The target is a DUF4351 domain-containing protein from Moorena, possibly a single domain of it.

Target sequence: MPLISRVEERAMKRALEKGFEQGFQQGLQQAFQEAVVKILQNQFESVSPELVAAINAIEDISVLKQLIDNSLESNSLEEFEQLLAQHHS

Starting nanobody, numbered sequentially along the chain: QVKLEESGGGLVQAGRSLRLSCAASEHLDSIDYMGWFRQAPGKERESVAVIAIGYGITSYADSVKGRFTISRDNAKKTLYLQMNSLKPEDTAVYYCAADSESRGGSISWGQGTQVTVSS

Structure prediction before any mutation:
């Protein structure tokens, strides 16, 4: 195989790996988003569709991890919503 | 780097089941995130199922929800993908992946295992 073909092959492999990394990240985002919503629904009687949509719009996994802790520690939905607002600048 | 080895792929008729295995070179509790991915010829790659190990939470692609289940056996250092009610659309090379933020966030991939579902 010519040298140029090997460079092209590596570039194609790198592009495929980057796509898999992005898919992995999206799957994790979904997992944490679903977890936060589930915790809130188990702890509180009514979780509004607007709050669910706000959580599902968060893509930063570090923020979502903090929201898991916040949801487990919050004593009311109002308390959680105040903490959520602090992450939205 | 954790090393991953997939197995369990093969040729199977639609409606049947397969279980994929991903043997890891270390115990799974030392890994933050793991998952299964697939790529069919001529199609974009997609996430199939992911798990955040320490949290025990999972997510699934809509196309496989209710049919596929991710699970693990810590004693065997193995992640599984149980694939039920297989469809020809599930035909792809399936990859296992692992990622740990505490190790610089570099993703480890297995070699892939082919799953072919015939009608």
């Amino acid at each position: 195989m010519p040298l140029i073909s090997r460079v092209e092959e590596r570039a194609m492999k790198r592009a495929l790996e980057k796509g898999f990394e992005q898919g992995f990240q999206q799957g994790l985002q979904q997992a944490f988003q679903e977890a936060v919503v589930k915790i809130l629904q188990n702890q509180f009687e009514s979780v509004s569709p607007e709050l669910v949509a706000a959580i599902n719009a968060i893509e930063d996994i570090s923020v979502l991890k903090q929201l898991i802790d916040n949801s487990l520690e919050s004593n009311s939905l109002e308390e959680f919503e105040q903490l959520l607002a602090q992450h939205h600048s | 780097q954790v090393k991953l080895e997939e197995s369990g792929g093969g040729l199977v008729q639609a409606g049947r089941s397969l279980r994929l295995s991903c043997a890891a070179s270390e115990h799974l509790d030392s890994i933050d995130y793991m998952g299964w991915f697939r790529q069919a010829p001529g199609k974009e790659r997609e996430s199939v199922a992911v798990i955040a190990i320490g949290y025990g939470i999972t997510s699934y692609a809509d196309s496989v929800k209710g049919r596929f289940t991710i699970s693990r056996d810590n004693a065997k250092k193995t992640l599984y993908l149980q694939m039920n009610s297989l469809k020809p659309e599930d035909t792809a090379v399936y990859y296992c992946a692992a990622d740990s933020e505490s190790r610089g966030g570099s993703i480890s991939w297995g070699q892939g295992t082919q799953v072919t579902v015939s009608s």

All structures here, and all verdicts on binding, come from computation rather than measurement.

The first mutant combines Y33E and M34S in CDR1, and the computed call is that binding is sharply down. The binder's Tyr33 lies against the target's Phe24, Leu28 and Phe32 and hydrogen-bonds to its Lys65, while Met34 only grazes Phe24. The mutant has no reliable modelled placement. A charge among those nonpolar side chains may be costly, but the two edits cannot be separated.

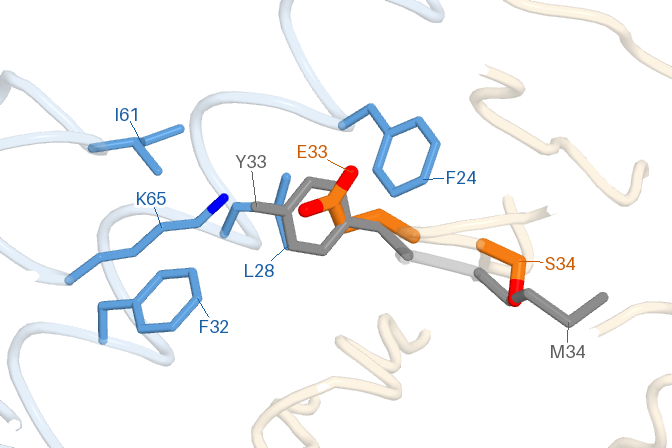
Y33E and M34S near the target's Phe24, Leu28, Phe32 and Lys65, with old side chains gray, new ones orange and target residues blue. The close-ups each come from a single predicted structure, whose polar contacts are dashed; the description keeps to bonds found in a majority of the models.

Predicted affinity for the I57F and S59Y variant goes down steeply. In CDR2, Ile57 rests on the target's Ala31, Phe32 and Ala35, and Ser59 hydrogen-bonds to the backbone of its Gly27 beside Gln30 and Ala31. No convincing complex emerges, perhaps because a ring cannot fit where serine approaches the helix so closely.

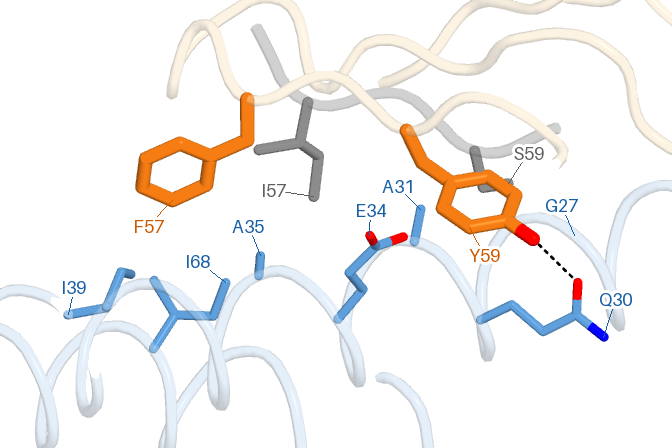
I57F and S59Y with the target's Gly27, Gln30, Ala31, Ala35 and Ile68.

Together, S59R in CDR2 and I107T in CDR3 are predicted to strongly disfavor binding. Arginine replaces the same short hydrogen-bonding serine, and threonine adds polarity where isoleucine meets the target's Glu21 and Phe24. The binding geometry is uncertain. Either edit could be responsible, though this mutant and the last both enlarge position 59.

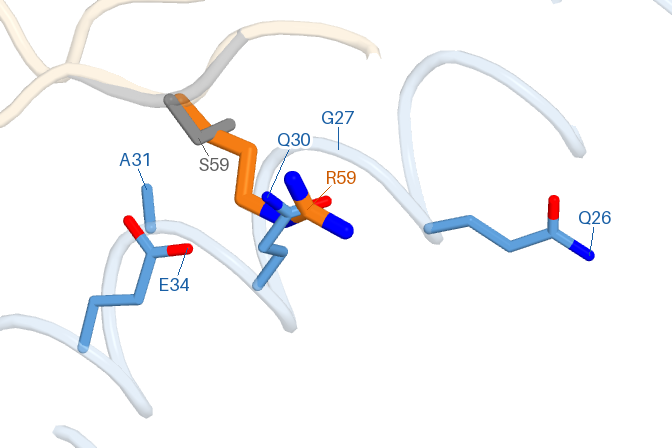
S59R, laid onto the earlier design's pose, near the target's Gly27, Gln30 and Ala31.

With Y33H and I57F, the binder appears in the model to bind more tightly, and this mutant becomes the current lead. His33 keeps the target's Phe24 and Leu28 but gives up Phe32 and the hydrogen bond to Lys65. Phe57 retains the isoleucine's partners and also reaches the target's Ile68, plausibly covering more nonpolar surface. The credit cannot be divided, but Phe57 is evidently acceptable here, which points to S59Y in the earlier pairing.

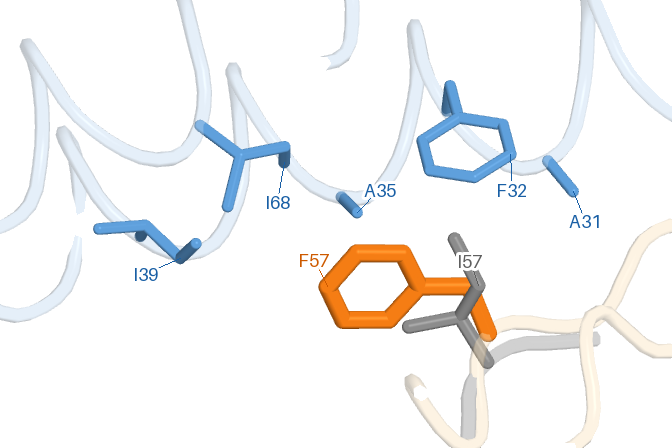
I57F among the target's Ala31, Phe32, Ala35 and Ile68.

Applied to the current lead, Y55F and A97M are predicted to be highly detrimental. Tyr55 in CDR2 sits against the target's Phe32 and Lys65, and Ala97 in CDR3 just brushes its Phe24. One edit removes a hydroxyl and the other adds bulk. Without a trustworthy complex, neither can be singled out.

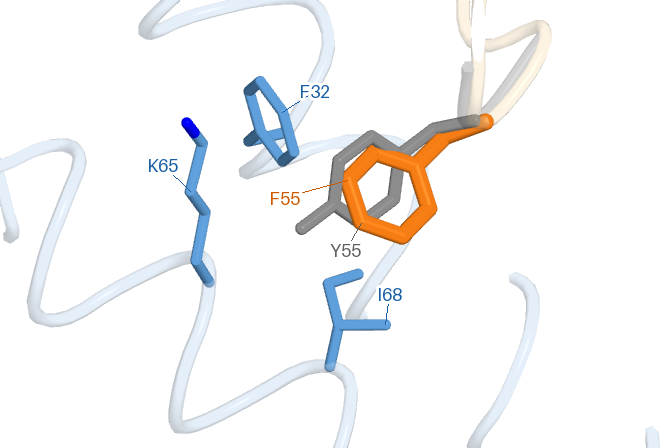
Y55F, laid onto the earlier design's pose, beside the target's Phe32, Lys65 and Ile68.

For G35N with D99A, the computed call is again that binding is far down. The binder's Gly35 in CDR1 skims the target's Phe24, and Asp99 in CDR3 lies against the same ring. The mutant finds no dependable position on the target. Asparagine may fill space that glycine leaves for the ring, or the shortened residue 99 may support it less well.

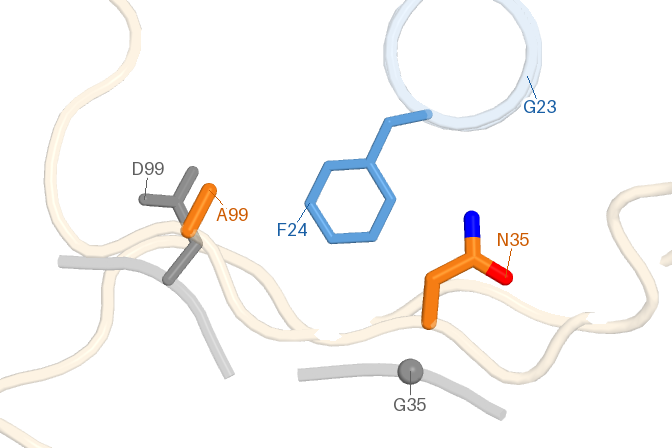
G35N and D99A near the target's Gly23 and Phe24.

Predicted affinity for Y55F alone goes down sharply. The ring stays on the target's Phe32 but trades its Lys65 for Ile68. Only a hydroxyl has been removed, which suggests that a polar tip suits this spot beside the lysine. This edit could by itself account for the loss seen when it accompanied A97M.

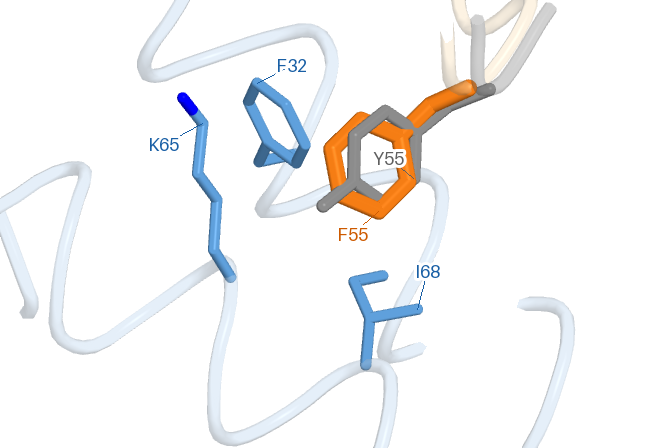
Y55F with the target's Phe32, Lys65 and Ile68.

Within the binding region, G35Y and Y55W are expected to disfavor binding heavily. Tyrosine puts a large ring where glycine barely meets the target's Phe24, and tryptophan replaces the phenol lying against its Phe32 and Lys65. No credible pose results. Crowding at 35 and loss of the hydroxyl at 55 are both plausible causes.

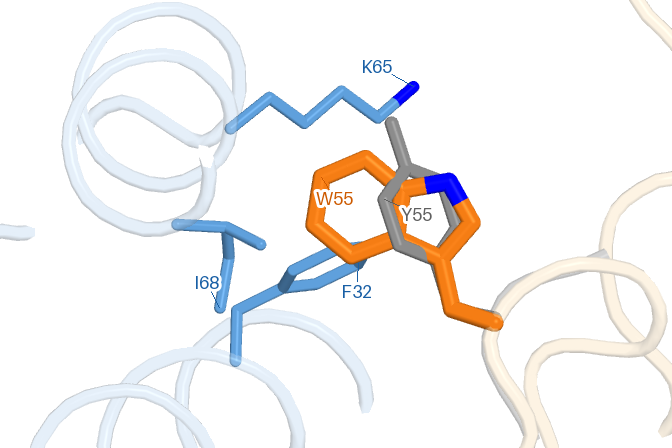
Y55W, laid onto the earlier design's pose, near the target's Phe32, Lys65 and Ile68.

With H33L and V50Y, the binder is predicted to bind far less tightly. His33 touches the target's Phe24 and Leu28, and Val50 in CDR2 nestles against both and against Gly27. The new contacts cannot be read with confidence. Valine sits close to the helix, so tyrosine may be too large, though the leucine could also contribute.

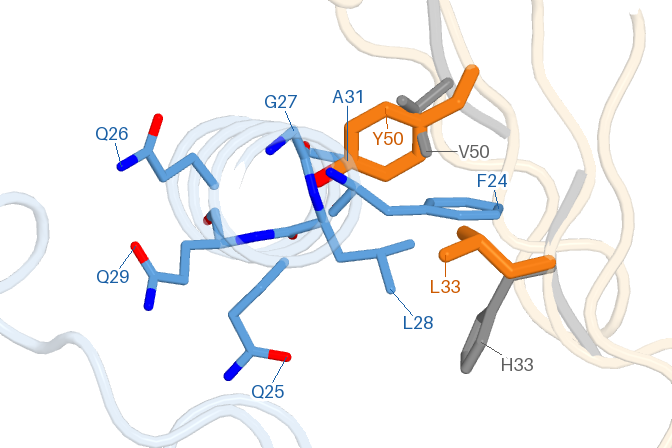
H33L and V50Y, laid onto the earlier design's pose, by the target's Phe24, Gly27 and Leu28.

The pair T58S and A97M is predicted to be detrimental. Residue 58 in CDR2 stays at the fringe of the target's Ala31 and Glu34. Met97 presses on the target's Phe20, whereas alanine only brushed Phe24. Meanwhile the binder's Phe57 loses its packing on Ala31, and its Ile107 that on Phe24, hinting that the longer side chain shifts the helix.

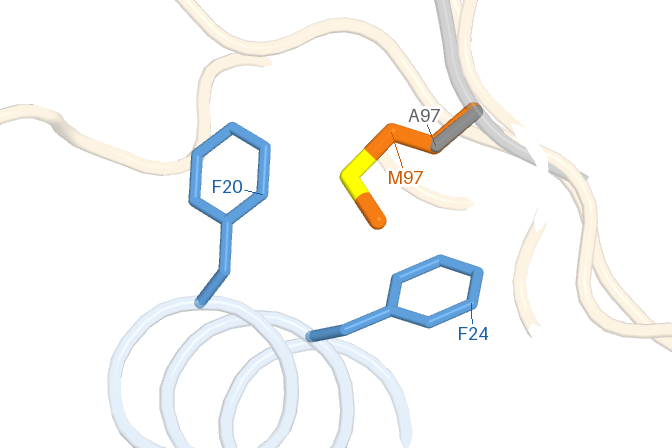
A97M beside the target's Phe20 and Phe24.

Here is the computed call for D99F: binding is down. Old and new side chains both lie against the target's Phe24, so the contacts do not explain the loss. Offering an aromatic partner to an aromatic residue brings no benefit here.

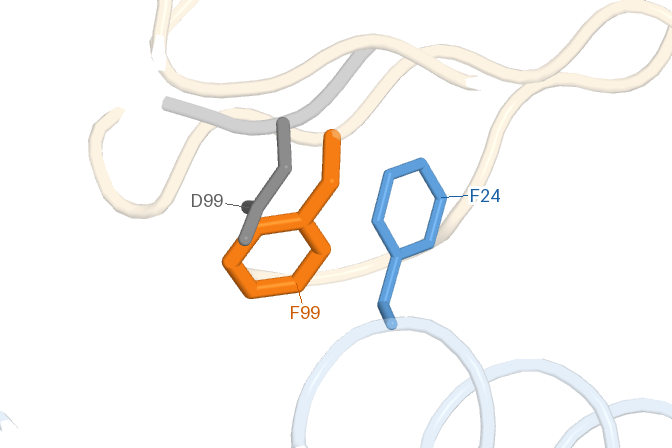
D99F next to the target's Phe24.

Predicted affinity for the I107A variant goes up substantially, making it the current lead. Ile107 leans on the target's Glu21 and Phe24, whereas alanine only skims Glu17, Phe20 and Glu21. The binder's framework Trp109 gains contact with the target's Leu16. Removing the branched side chain probably lets the helix settle closer to this part of the nanobody.

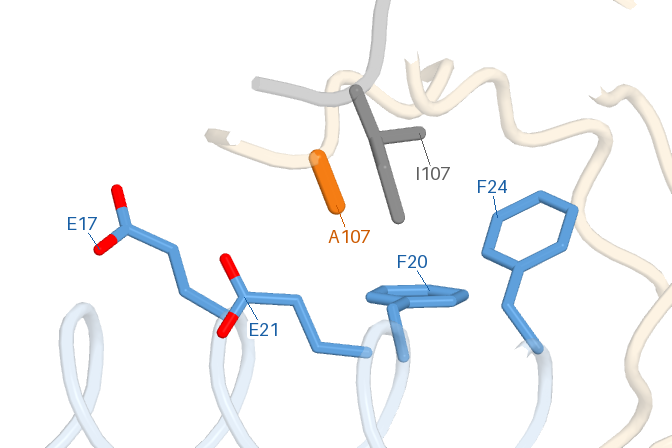
I107A with the target's Glu17, Phe20, Glu21 and Phe24.

In combination, H33N and T58S are predicted to favor binding, and both pass into the current lead. Asn33 keeps the target's Phe24 and Leu28, and Ser58 remains marginal to its Ala31 and Glu34. Unchanged contacts leave the gain unexplained and its source open. Since Ser58 is tolerated here, Met97 looks the likelier liability in their earlier pairing.

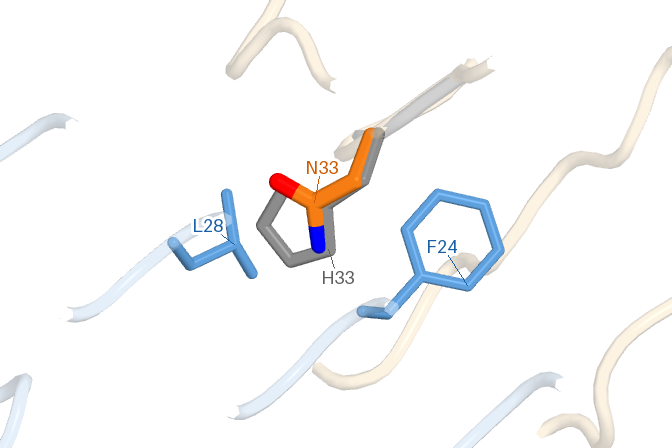
H33N against the target's Phe24 and Leu28.

With M34L, the modelled binder appears to bind about as tightly, and the current lead keeps methionine. Both residues scarcely reach the target's Phe24. This position usually points into the nanobody's core, where a similar nonpolar side chain should change little.

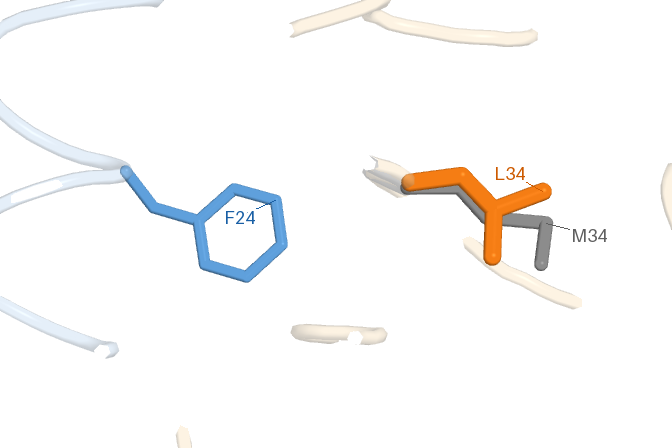
M34L near the target's Phe24.

Applied to the current lead, S59G is predicted to be detrimental. The serine's hydrogen bond to the backbone of the target's Gly27 disappears, and its packing on Gln30 and Ala31 fades to a light touch. Alongside the tyrosine and arginine mutants, this suggests that the site wants a small side chain that can hydrogen-bond.

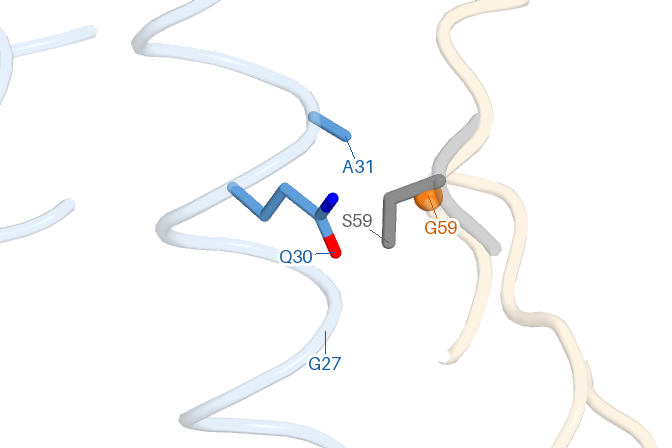
S59G by the target's Gly27, Gln30 and Ala31.

For V50D, the computed call is that binding is far down. Valine fits against the target's Phe24, Gly27 and Leu28, and with aspartate no reliable complex forms. The two are similar in size, so the likely cost is burying a charge on a nonpolar face with nothing to pair it with.

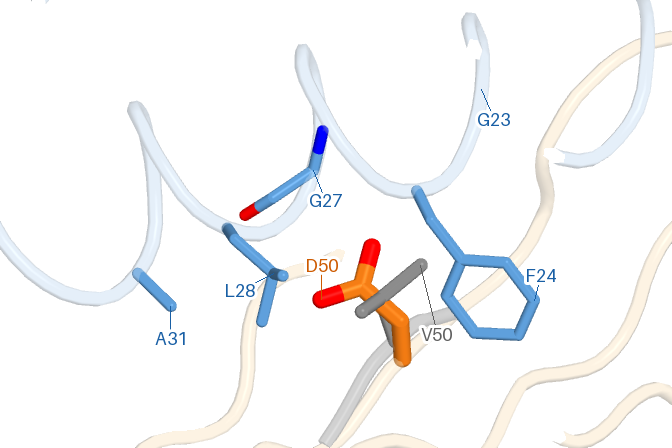
V50D, laid onto the earlier design's pose, facing the target's Phe24, Gly27 and Leu28.

Predicted affinity for the N33Y variant, which restores the starting residue, goes down sharply. Tyrosine keeps the target's Phe24 and Leu28 and regains the hydrogen bond to its Lys65, which also forms a salt bridge with the binder's Glu101 again. The added contacts do not explain the loss. The large ring may hold the helix in a less favorable position.

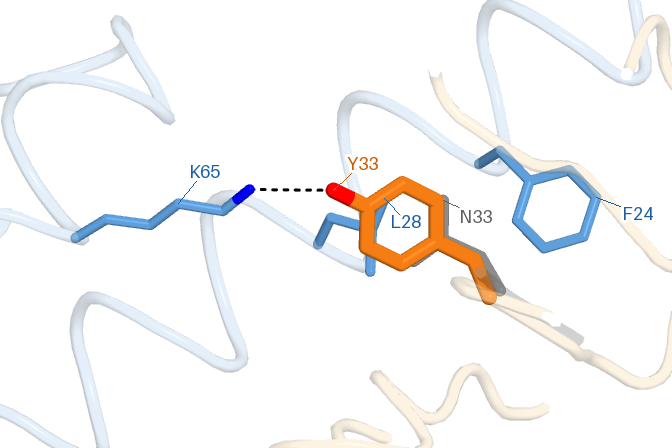
N33Y with the target's Phe24, Leu28 and Lys65.

Together, S58L and A97L are expected to strongly disfavor binding. Leu58 remains at the edge of the target's Ala31 and Glu34, and Leu97 meets its Phe20 and Phe24, as alanine does in the current lead. The contacts reveal no cause. Crowding at 97 would agree with the methionine mutants, but neither edit is isolated.

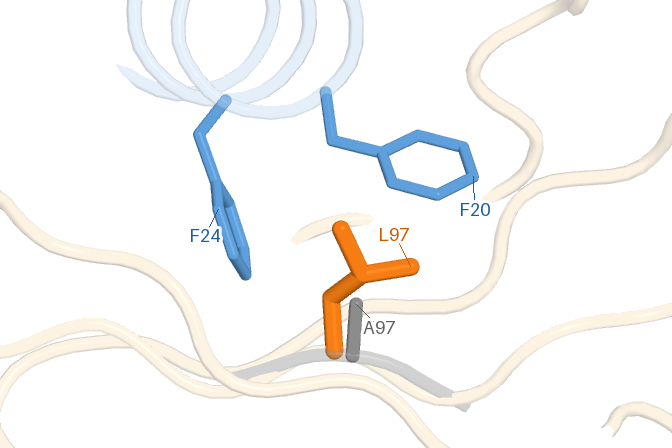
A97L against the target's Phe20 and Phe24.

The best design overall carries Y33N, I57F, T58S and I107A. It has a confidently modelled interface and is predicted to bind far better than the starting nanobody.

Final sequence: QVKLEESGGGLVQAGRSLRLSCAASEHLDSIDNMGWFRQAPGKERESVAVIAIGYGFSSYADSVKGRFTISRDNAKKTLYLQMNSLKPEDTAVYYCAADSESRGGSASWGQGTQVTVSS

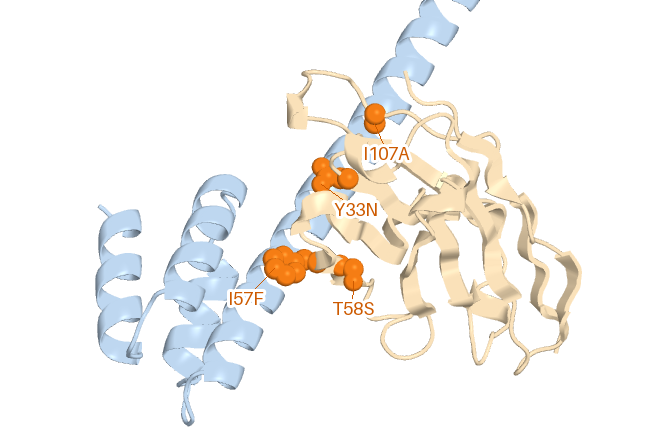
The whole final complex, with the target pale blue, the binder pale orange and side chains that differ from the start as orange spheres.

The predictions favor a binder that fits closely along the target's helical face of Phe20, Phe24, Gly27, Leu28, Ala31 and Phe32. The binder's framework Phe37, Arg45, Tyr95 and Trp109 gather around Phe20, and its own Lys65 pairs with the target's Glu34, though none of these was varied.

Near the target's Phe24, the preferred side chains are compact: asparagine at 33, nonpolar valine at 50, aspartate at 99 and alanine at 107, whose backbone hydrogen-bonds to the target's Glu21 in the final model. Gly35 and Ala97 also seem best left small, although they were changed only in pairs. Rings suit the Phe32 end, with Tyr55 keeping its hydroxyl near the target's Lys65 and Phe57 reaching Ile68. Position 59 favors serine, bonded to the backbone of the target's Gly27.

The predictions argue against a charge at 50, tyrosine at 33, phenylalanine at 55 or 99, and glycine or, less certainly, a large residue at 59. On this target, extra contacts alone are a poor guide to predicted affinity.